The target was an XRE family transcriptional regulator from Aureimonas, or possibly one domain of it. Its binding site was a largely helical surface of aliphatic and aromatic side chains, bordered by charged residues and loops.

Target sequence: MRTKKGKQFPKTGSMFPRGSSSNGGAPLLARLVAEALREHFATKPHAVKTVMAWTEASDRTVKNWFAGTHEPNGTNLIALARHSDHVFQLFLSLTRHDPDITDQLIGLRTQLGATILMIDGLLSSQD

The starting binder was a helical minibinder of 65 residues: MSKIEKLKIPVKLAGDPRLQRILEEGLRKGYSDEEIVAKLEKYLAGNEEARRDFTRVAYVFIALQ

This is the structural model for those sequences.
Amino acid sequence: MRTKKGKQFPKTGSMFPRGSSSNGGAPLLARLVAEALREHFATKPHAVKTVMAWTEASDRTVKNWFAGTHEPNGTNLIALARHSDHVFQLFLSLTRHDPDITDQLIGLRTQLGATILMIDGLLSSQD
Amino acid sequence: MSKIEKLKIPVKLAGDPRLQRILEEGLRKGYSDEEIVAKLEKYLAGNEEARRDFTRVAYVFIALQ
Repeated sequence: MRTKKGKQFPKTGSMFPRGSSSNGGAPLLARLVAEALREHFATKPHAVKTVMAWTEASDRTVKNWFAGTHEPNGTNLIALARHSDHVFQLFLSLTRHDPDITDQLIGLRTQLGATILMIDGLLSSQD
Repeated sequence: MSKIEKLKIPVKLAGDPRLQRILEEGLRKGYSDEEIVAKLEKYLAGNEEARRDFTRVAYVFIALQ
């Protein structure tokens, strides 16, 4: 049961590769995020407690993310990307050529010039 | 959607209390969208860590829509 209704995040399904639900039981994004988290903490201690602090998620929830069996919700994906270069780079790699994301970034760029150089860097890094 | 509406969620999720305060006080004081955006831009121009966090948050938020 969700304890709070949120409109903060769209669902994750339209912009990312999707795995078959029957192929290991977890979406492709859940497996990719788990891999990024494991890479982030490959040489660092206290992975589960650190991610609990980043996201305010429970111990069990964080362990499920590391196992790749559950997809983090949008709020948690944003917190993970804010704190982990590996998770942020995953999003860049998955979305680099999506024209809808490019159009929305251009719109944000015109509204907030102080981030323009960083957003321009993201747009120009498309291969 | 208005400029400010597009910024509300990324500002909240970026985790910077001063950035949030600029938005919330601007709305409470009745500043125009342009005035609030200018204050946000000024703060972000002067704070590299806040700018990095906000940019990441905005990117991922847009990617998840």

All structures and binding effects described here came from computation, and none is an experimental result.

The binder's fourth helix lay along the target's I78, F88, F91 and neighbouring residues, while its first and third helices reached the region around the target's L112. Each round edited the working design, initially this starting sequence, and was judged against it.

Round 1 made V60I in the fourth helix, where the binder's valine nestled against the target's I78, F88 and F91. The edit was expected to reduce affinity sharply, and it was discarded. The variant could not be placed reliably on the target. Isoleucine is only one carbon larger than valine, so this hydrophobic pocket probably had little room to spare.

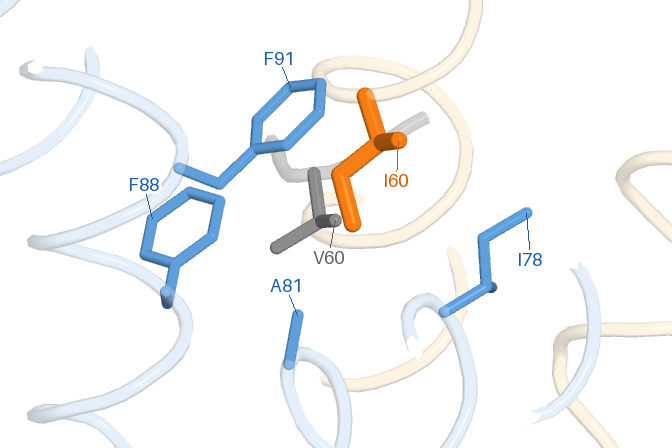
The binder's V60I is shown by target I78, A81, F88 and F91, with the old side chain gray, the new one orange and target residues blue. Each close-up shows one of several predicted models, with close polar atoms joined by dashes; the discussion ignores those that don't recur across predictions.

Round 2 tried K3F in the first helix, where the binder's lysine rested against the target's Q111. This was expected to enhance affinity, and the variant became the working design. The phenylalanine kept Q111 and also reached the target's L108 and L112, plausibly because a ring covers leucines better than a flexible, charged chain does. Elsewhere, binder R52 gained a salt bridge to target D85 and binder E41 a hydrogen bond to the backbone of target A114, although binder I62 lost touch with target L105 and L108.

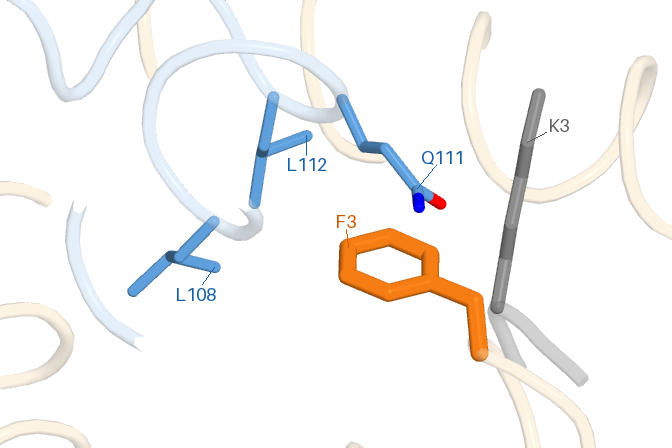
K3F is shown beside target L108, Q111 and L112.

Round 3 introduced R56Y+Q65W. In the fourth helix, the binder's R56 hydrogen-bonded to the backbone of target A81 and R82, leaned on F88 and formed a salt bridge with D85. The binder's terminal Q65 only grazed target F9 and P10. A large reduction in affinity was expected, and both edits were dropped. No dependable binding mode emerged. Tyrosine cannot reproduce arginine's charge or its several hydrogen-bond donors, but the bulky tryptophan may also have contributed.

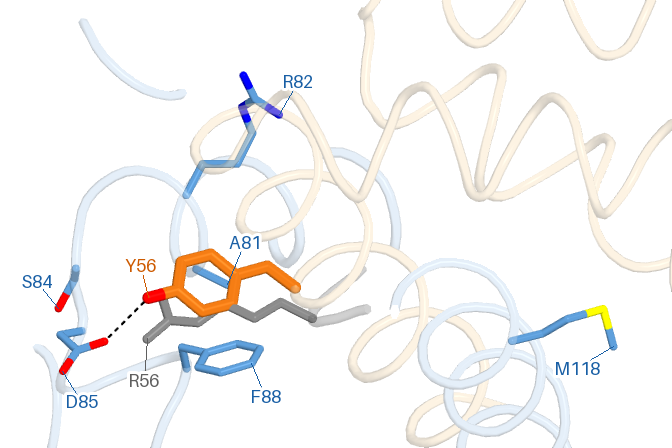
R56Y is shown among target A81, R82, S84, D85 and F88.

In round 4, L13Y replaced a first-helix leucine that lay against the target's I78. Affinity was expected to fall steeply, so the leucine stayed. The variant's position on the target was uncertain. A longer, rigid ring with a polar tip may not have fitted where the leucine had.

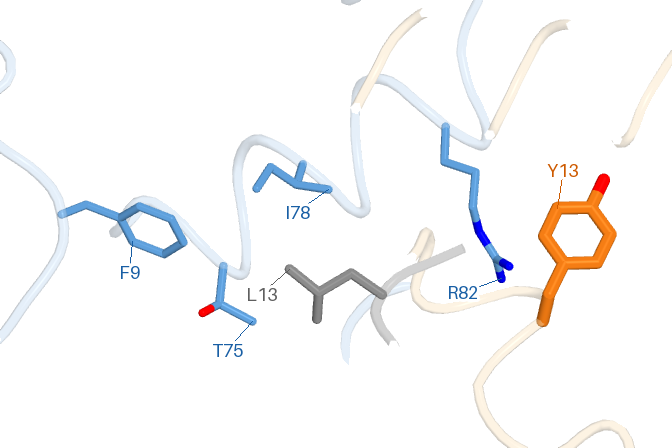
L13Y is overlaid on the earlier design's pose near target F9, T75, I78 and R82.

Round 5 combined A14L+R51G. The binder's A14, in the first helix, made a backbone hydrogen bond to target R82, and its R51, in the fourth, touched target A114. The pair was expected to reduce affinity greatly and was set aside. The leucine kept the hydrogen bond and added contact with R82, while the glycine merely brushed target T115 and M118. Glycine removes a side chain and tends to destabilize helices, but this round could not separate the two edits.

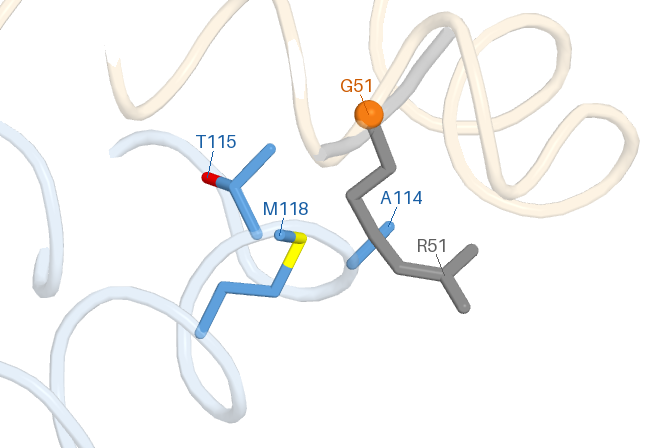
R51G is shown near target A114, T115 and M118.

Round 6 changed that same arginine, next to target A114, with R51I alone. Here too the expected loss of affinity was large, and the arginine was retained. Isoleucine made only faint contact with target M118, while binder E41 lost its contact with target L112 and binder F54 its contact with T115. Arginine's reach and good helix propensity, which both isoleucine and glycine lack, may have helped seat this edge of the interface.

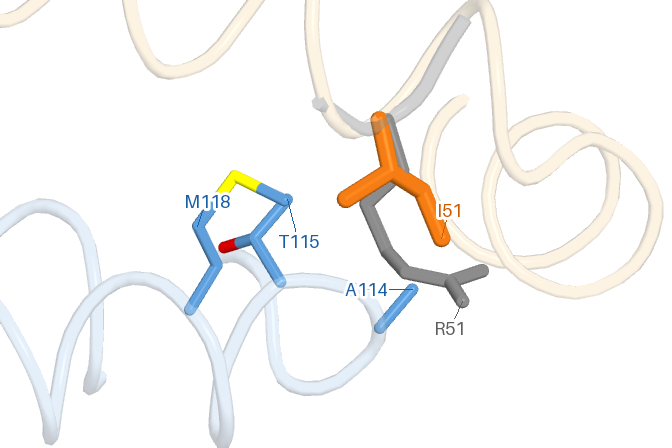
R51I is shown near target A114, T115 and M118.

Round 7 made F54V in the fourth helix, whose phenylalanine covered the target's L108, L112 and T115. The edit was expected to reduce affinity and was not kept. Valine lost those contacts and scarcely reached target L117, and the hydrogen bond from binder E41 to target A114 disappeared. The smaller side chain apparently could not span the patch.

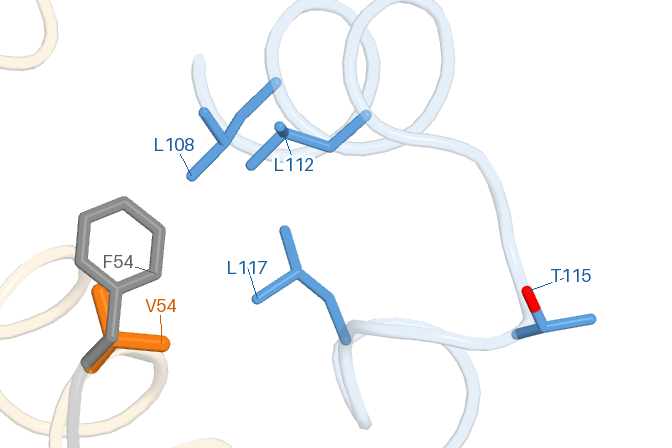
F54V is shown with target L108, L112, T115 and L117.

Round 8 tested L64M near the end of the fourth helix, where leucine sat among the target's G74, L77, I78 and F91. The prediction was for much reduced affinity, and the working design stood. Methionine held on to G74 and I78 but lost L77 and F91. Both residues are hydrophobic, which suggests that leucine's branched shape mattered.

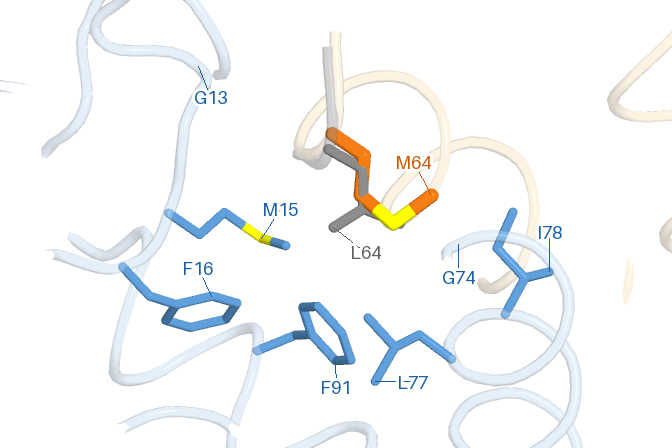
L64M is shown among target G74, L77, I78 and F91.

Round 9 brought E41R+F61Y. The binder's E41, in the third helix, lay along target L112, G113 and A114 and hydrogen-bonded to the backbone of the latter two. Its F61, in the fourth helix, touched target I78. Together the edits were expected to enhance affinity, and both joined K3F in the working design. The arginine hydrogen-bonded to the backbone of target Q111 and stayed against L112, while the tyrosine kept I78 and added target F9. Binder I9 and L64 also picked up contacts with target Q8 and F9, respectively. Arginine is well suited to donating hydrogen bonds to exposed backbone carbonyls, and tyrosine preserves the aromatic ring, but neither edit could be credited alone.

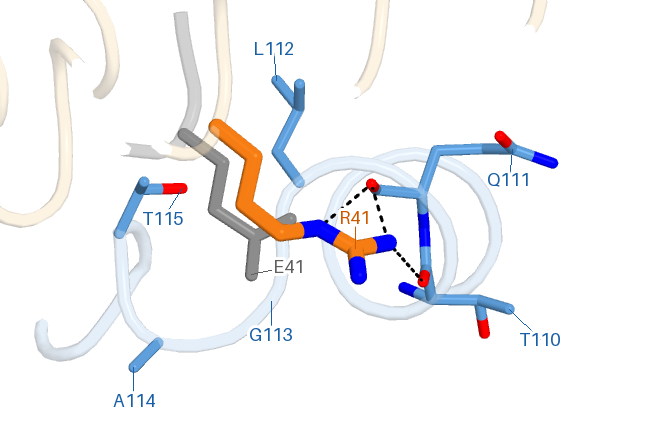
E41R is shown beside the target stretch from T110 to T115.

Round 10 applied V60I to this updated design, in which the valine still met target I78, F88 and F91. Once more the edit was expected to reduce affinity severely, and it was rejected. Again there was no trustworthy placement, which strengthened the inference of a tight pocket.

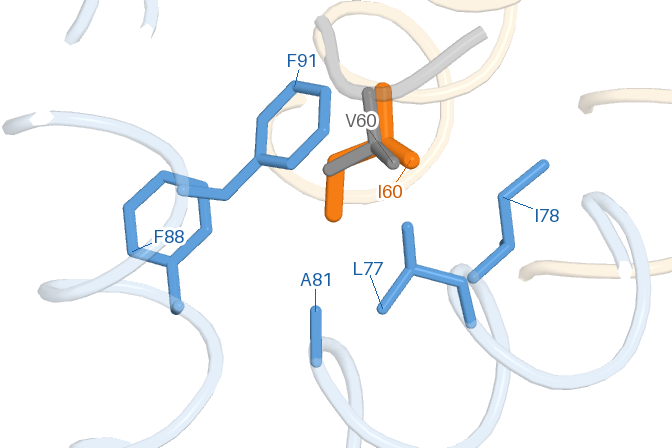
V60I is shown among target L77, I78, A81, F88 and F91.

Round 11 made Q65K at the binder's C-terminus, where glutamine now hydrogen-bonded to the backbone of target Q8. Expected affinity dropped a long way, so glutamine remained. Lysine found no stable partner. Binder I9 and Y61 lost their contacts with target Q8 and F9, and binder R41 lost its hydrogen bond to target Q111. The glutamine's hydrogen bond may have helped hold the target's N-terminal segment against the binder.

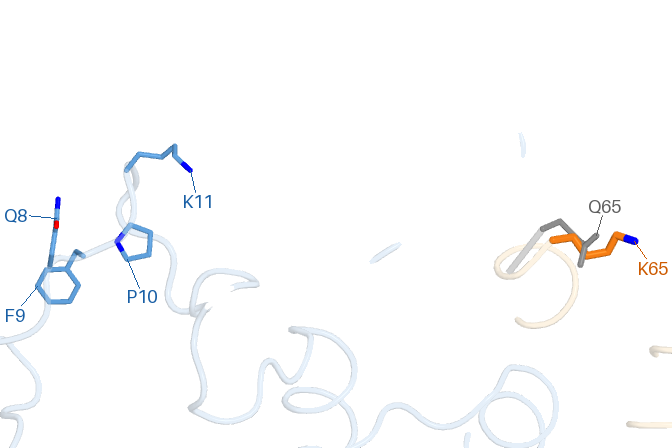
Q65K is shown near target Q8, F9, P10 and K11.

Round 12 paired I9L+L64A. The binder's I9, in the first helix, touched target Q8. Its L64 contacted target F9, T12, G74, L77 and F91 and shared a backbone hydrogen bond with K11. The combination was expected to reduce affinity heavily, and neither edit survived. The complex could not be modelled with confidence. Alanine would leave much of the leucine's pocket empty, though an effect of I9L could not be excluded.

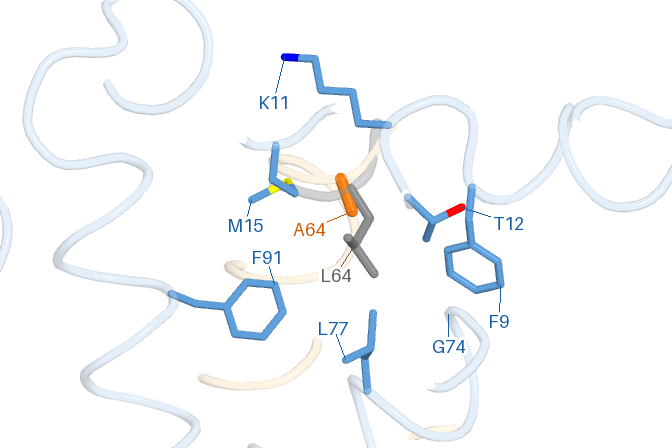
L64A is overlaid on the earlier design's pose among target F9, K11, T12, G74, L77 and F91.

Round 13 tried G15Y+V57D. The binder's G15, in a loop, lightly touched target R82, and its V57, in the fourth helix, rested on target I78 and R82. A major reduction in affinity was expected, and the pair was abandoned. The variant found no clear seat on the target. Burying aspartate against I78 could be costly even with R82 nearby, and replacing a loop glycine could strain the binder. Either might account for the result.

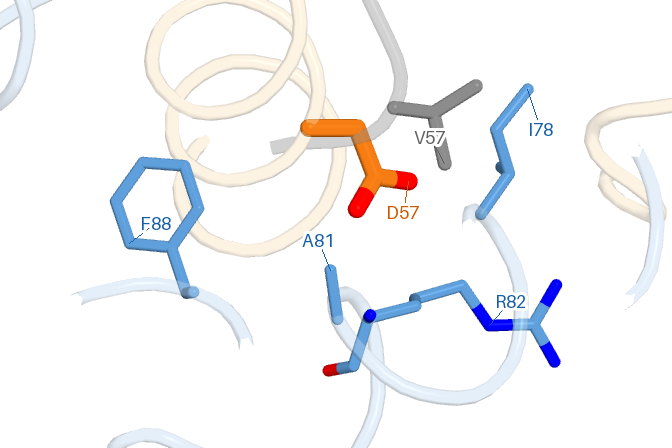
V57D is overlaid on the earlier design's pose near target I78, A81, R82 and F88.

In round 14, A63D altered a fourth-helix alanine that sat just within reach of target K11, M15, F91, T95 and I101. This was expected to reduce affinity drastically, so alanine was kept. No reliable pose was found. The surroundings were mostly nonpolar, and a carboxylate there would probably shed water with little compensation.

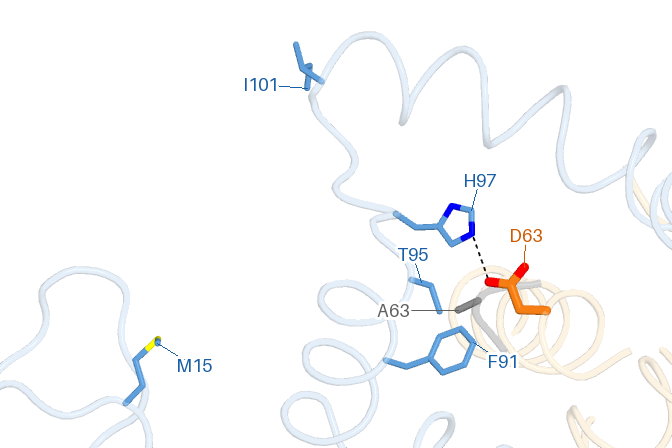
A63D is shown among target M15, F91, T95, H97 and I101.

Round 15 made V37A in the third helix, where the valine had only glancing contact with target Q111 and L112. The edit was expected to enhance affinity and was carried into the working design. Alanine touched the same residues just as lightly, and binder L64 lost contact with target F91, so the contacts did not explain the gain. Alanine's stronger preference for helices is one possible cause.

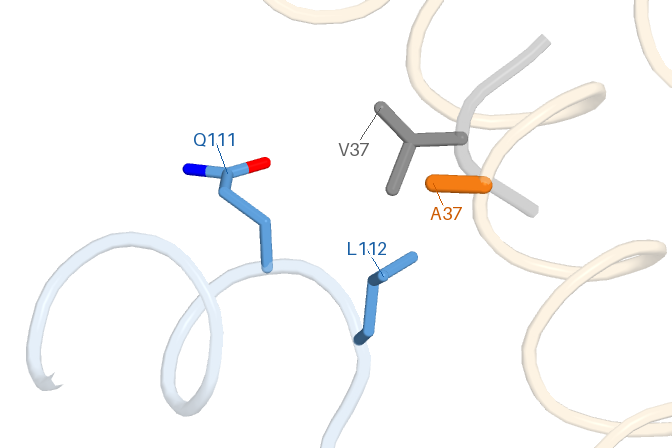
V37A is shown beside target Q111 and L112.

Round 16 tested L64H, with the binder's leucine now against target G74, L77 and I78. Affinity was expected to be far lower, and the edit was discarded. The variant's binding mode was unresolved. A flat, polar ring seemed a poor substitute, in keeping with a pocket that favored both leucine's shape and its nonpolar surface.

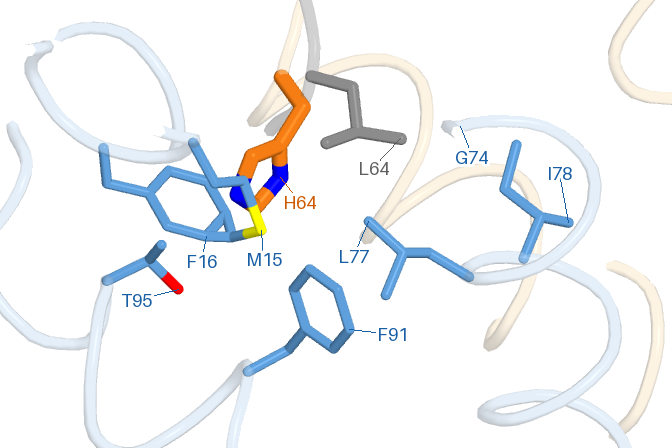
L64H is overlaid on the earlier design's pose among target G74, L77, I78 and F91.

Round 17 made L44A in the third helix, at a leucine that only skimmed target L112. The expected reduction in affinity was large, and the working design was unchanged. The variant could not be positioned with any certainty. So slight a contact hardly explained this, and the leucine may instead have supported the binder's own fold.

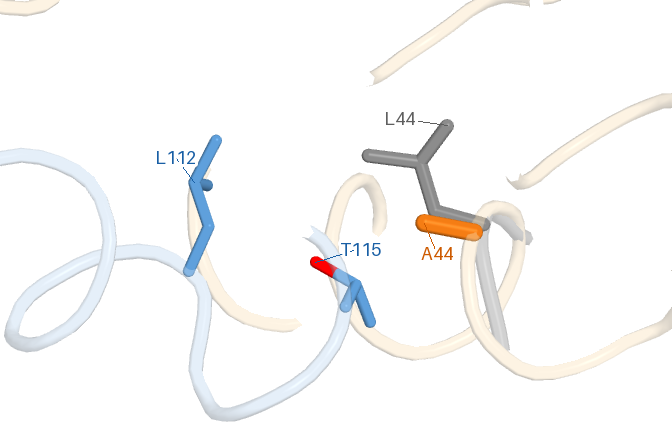
L44A is overlaid on the earlier design's pose near target L112 and T115.

Round 18 tried F54L, with the binder's phenylalanine now lying on target L112 and I116. It was expected to reduce affinity by a wide margin, and phenylalanine stayed. Leucine retained only a marginal contact with target T115. As with valine, an aliphatic side chain apparently lacked the ring's reach and breadth.

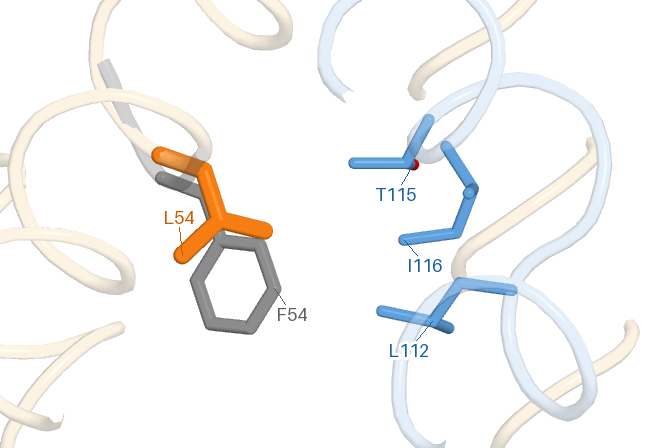
F54L is shown with target L112, T115 and I116.

Round 19 made A14L on its own, at the binder alanine whose backbone hydrogen-bonded to target R82. Reduced affinity was expected, and the edit was not adopted. Leucine again kept the bond and added contact with R82, so the contacts offered no explanation. The loss was milder than with A14L+R51G, suggesting that the glycine had contributed there, although the working design had since changed.

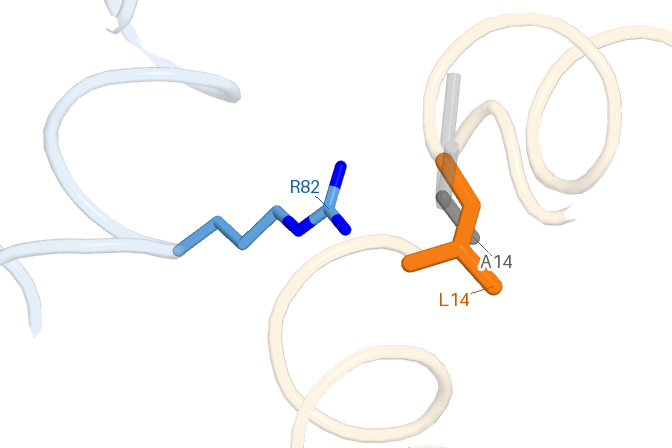
A14L is shown beside target R82.

The best design overall carried K3F+V37A+E41R+F61Y. It was expected to have much greater affinity than the starting binder, and its interface was predicted with confidence.

Final sequence: MSFIEKLKIPVKLAGDPRLQRILEEGLRKGYSDEEIAAKLRKYLAGNEEARRDFTRVAYVYIALQ

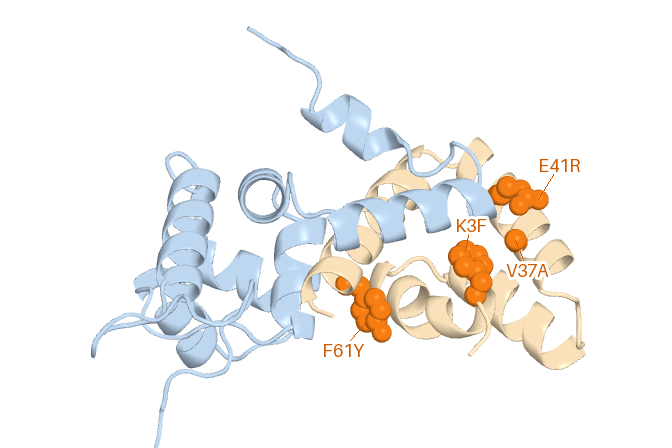
The final complex is shown with the target pale blue, the binder pale orange and the side chains that differ from the start as orange spheres.

For this target, the predictions favored a fourth helix with closely fitted nonpolar side chains: binder V60 against target I78, F88 and F91, and binder L64 against target G74, L77 and I78. Around the target's L112 they favored aromatic rings at binder positions 3 and 54, with alanine at 37 and leucine at 44 nearby. Arginine at binder position 41 and tyrosine at 61 were favored as a pair.

The modelled interface also paired binder R56 with target D85 and binder D53 with target R82, while binder Y59 and I62 covered the surface around target I101. Of these four, only R56 was edited, and never alone, so their case rested mainly on contacts.

The predictions argued against extra bulk at binder positions 13, 14 and 60, smaller side chains at 44 and 54, and the replacements tried for R51, L64 and Q65. They also disfavored aspartate at 63, and perhaps at 57, where the binder faced the target's hydrophobic surface.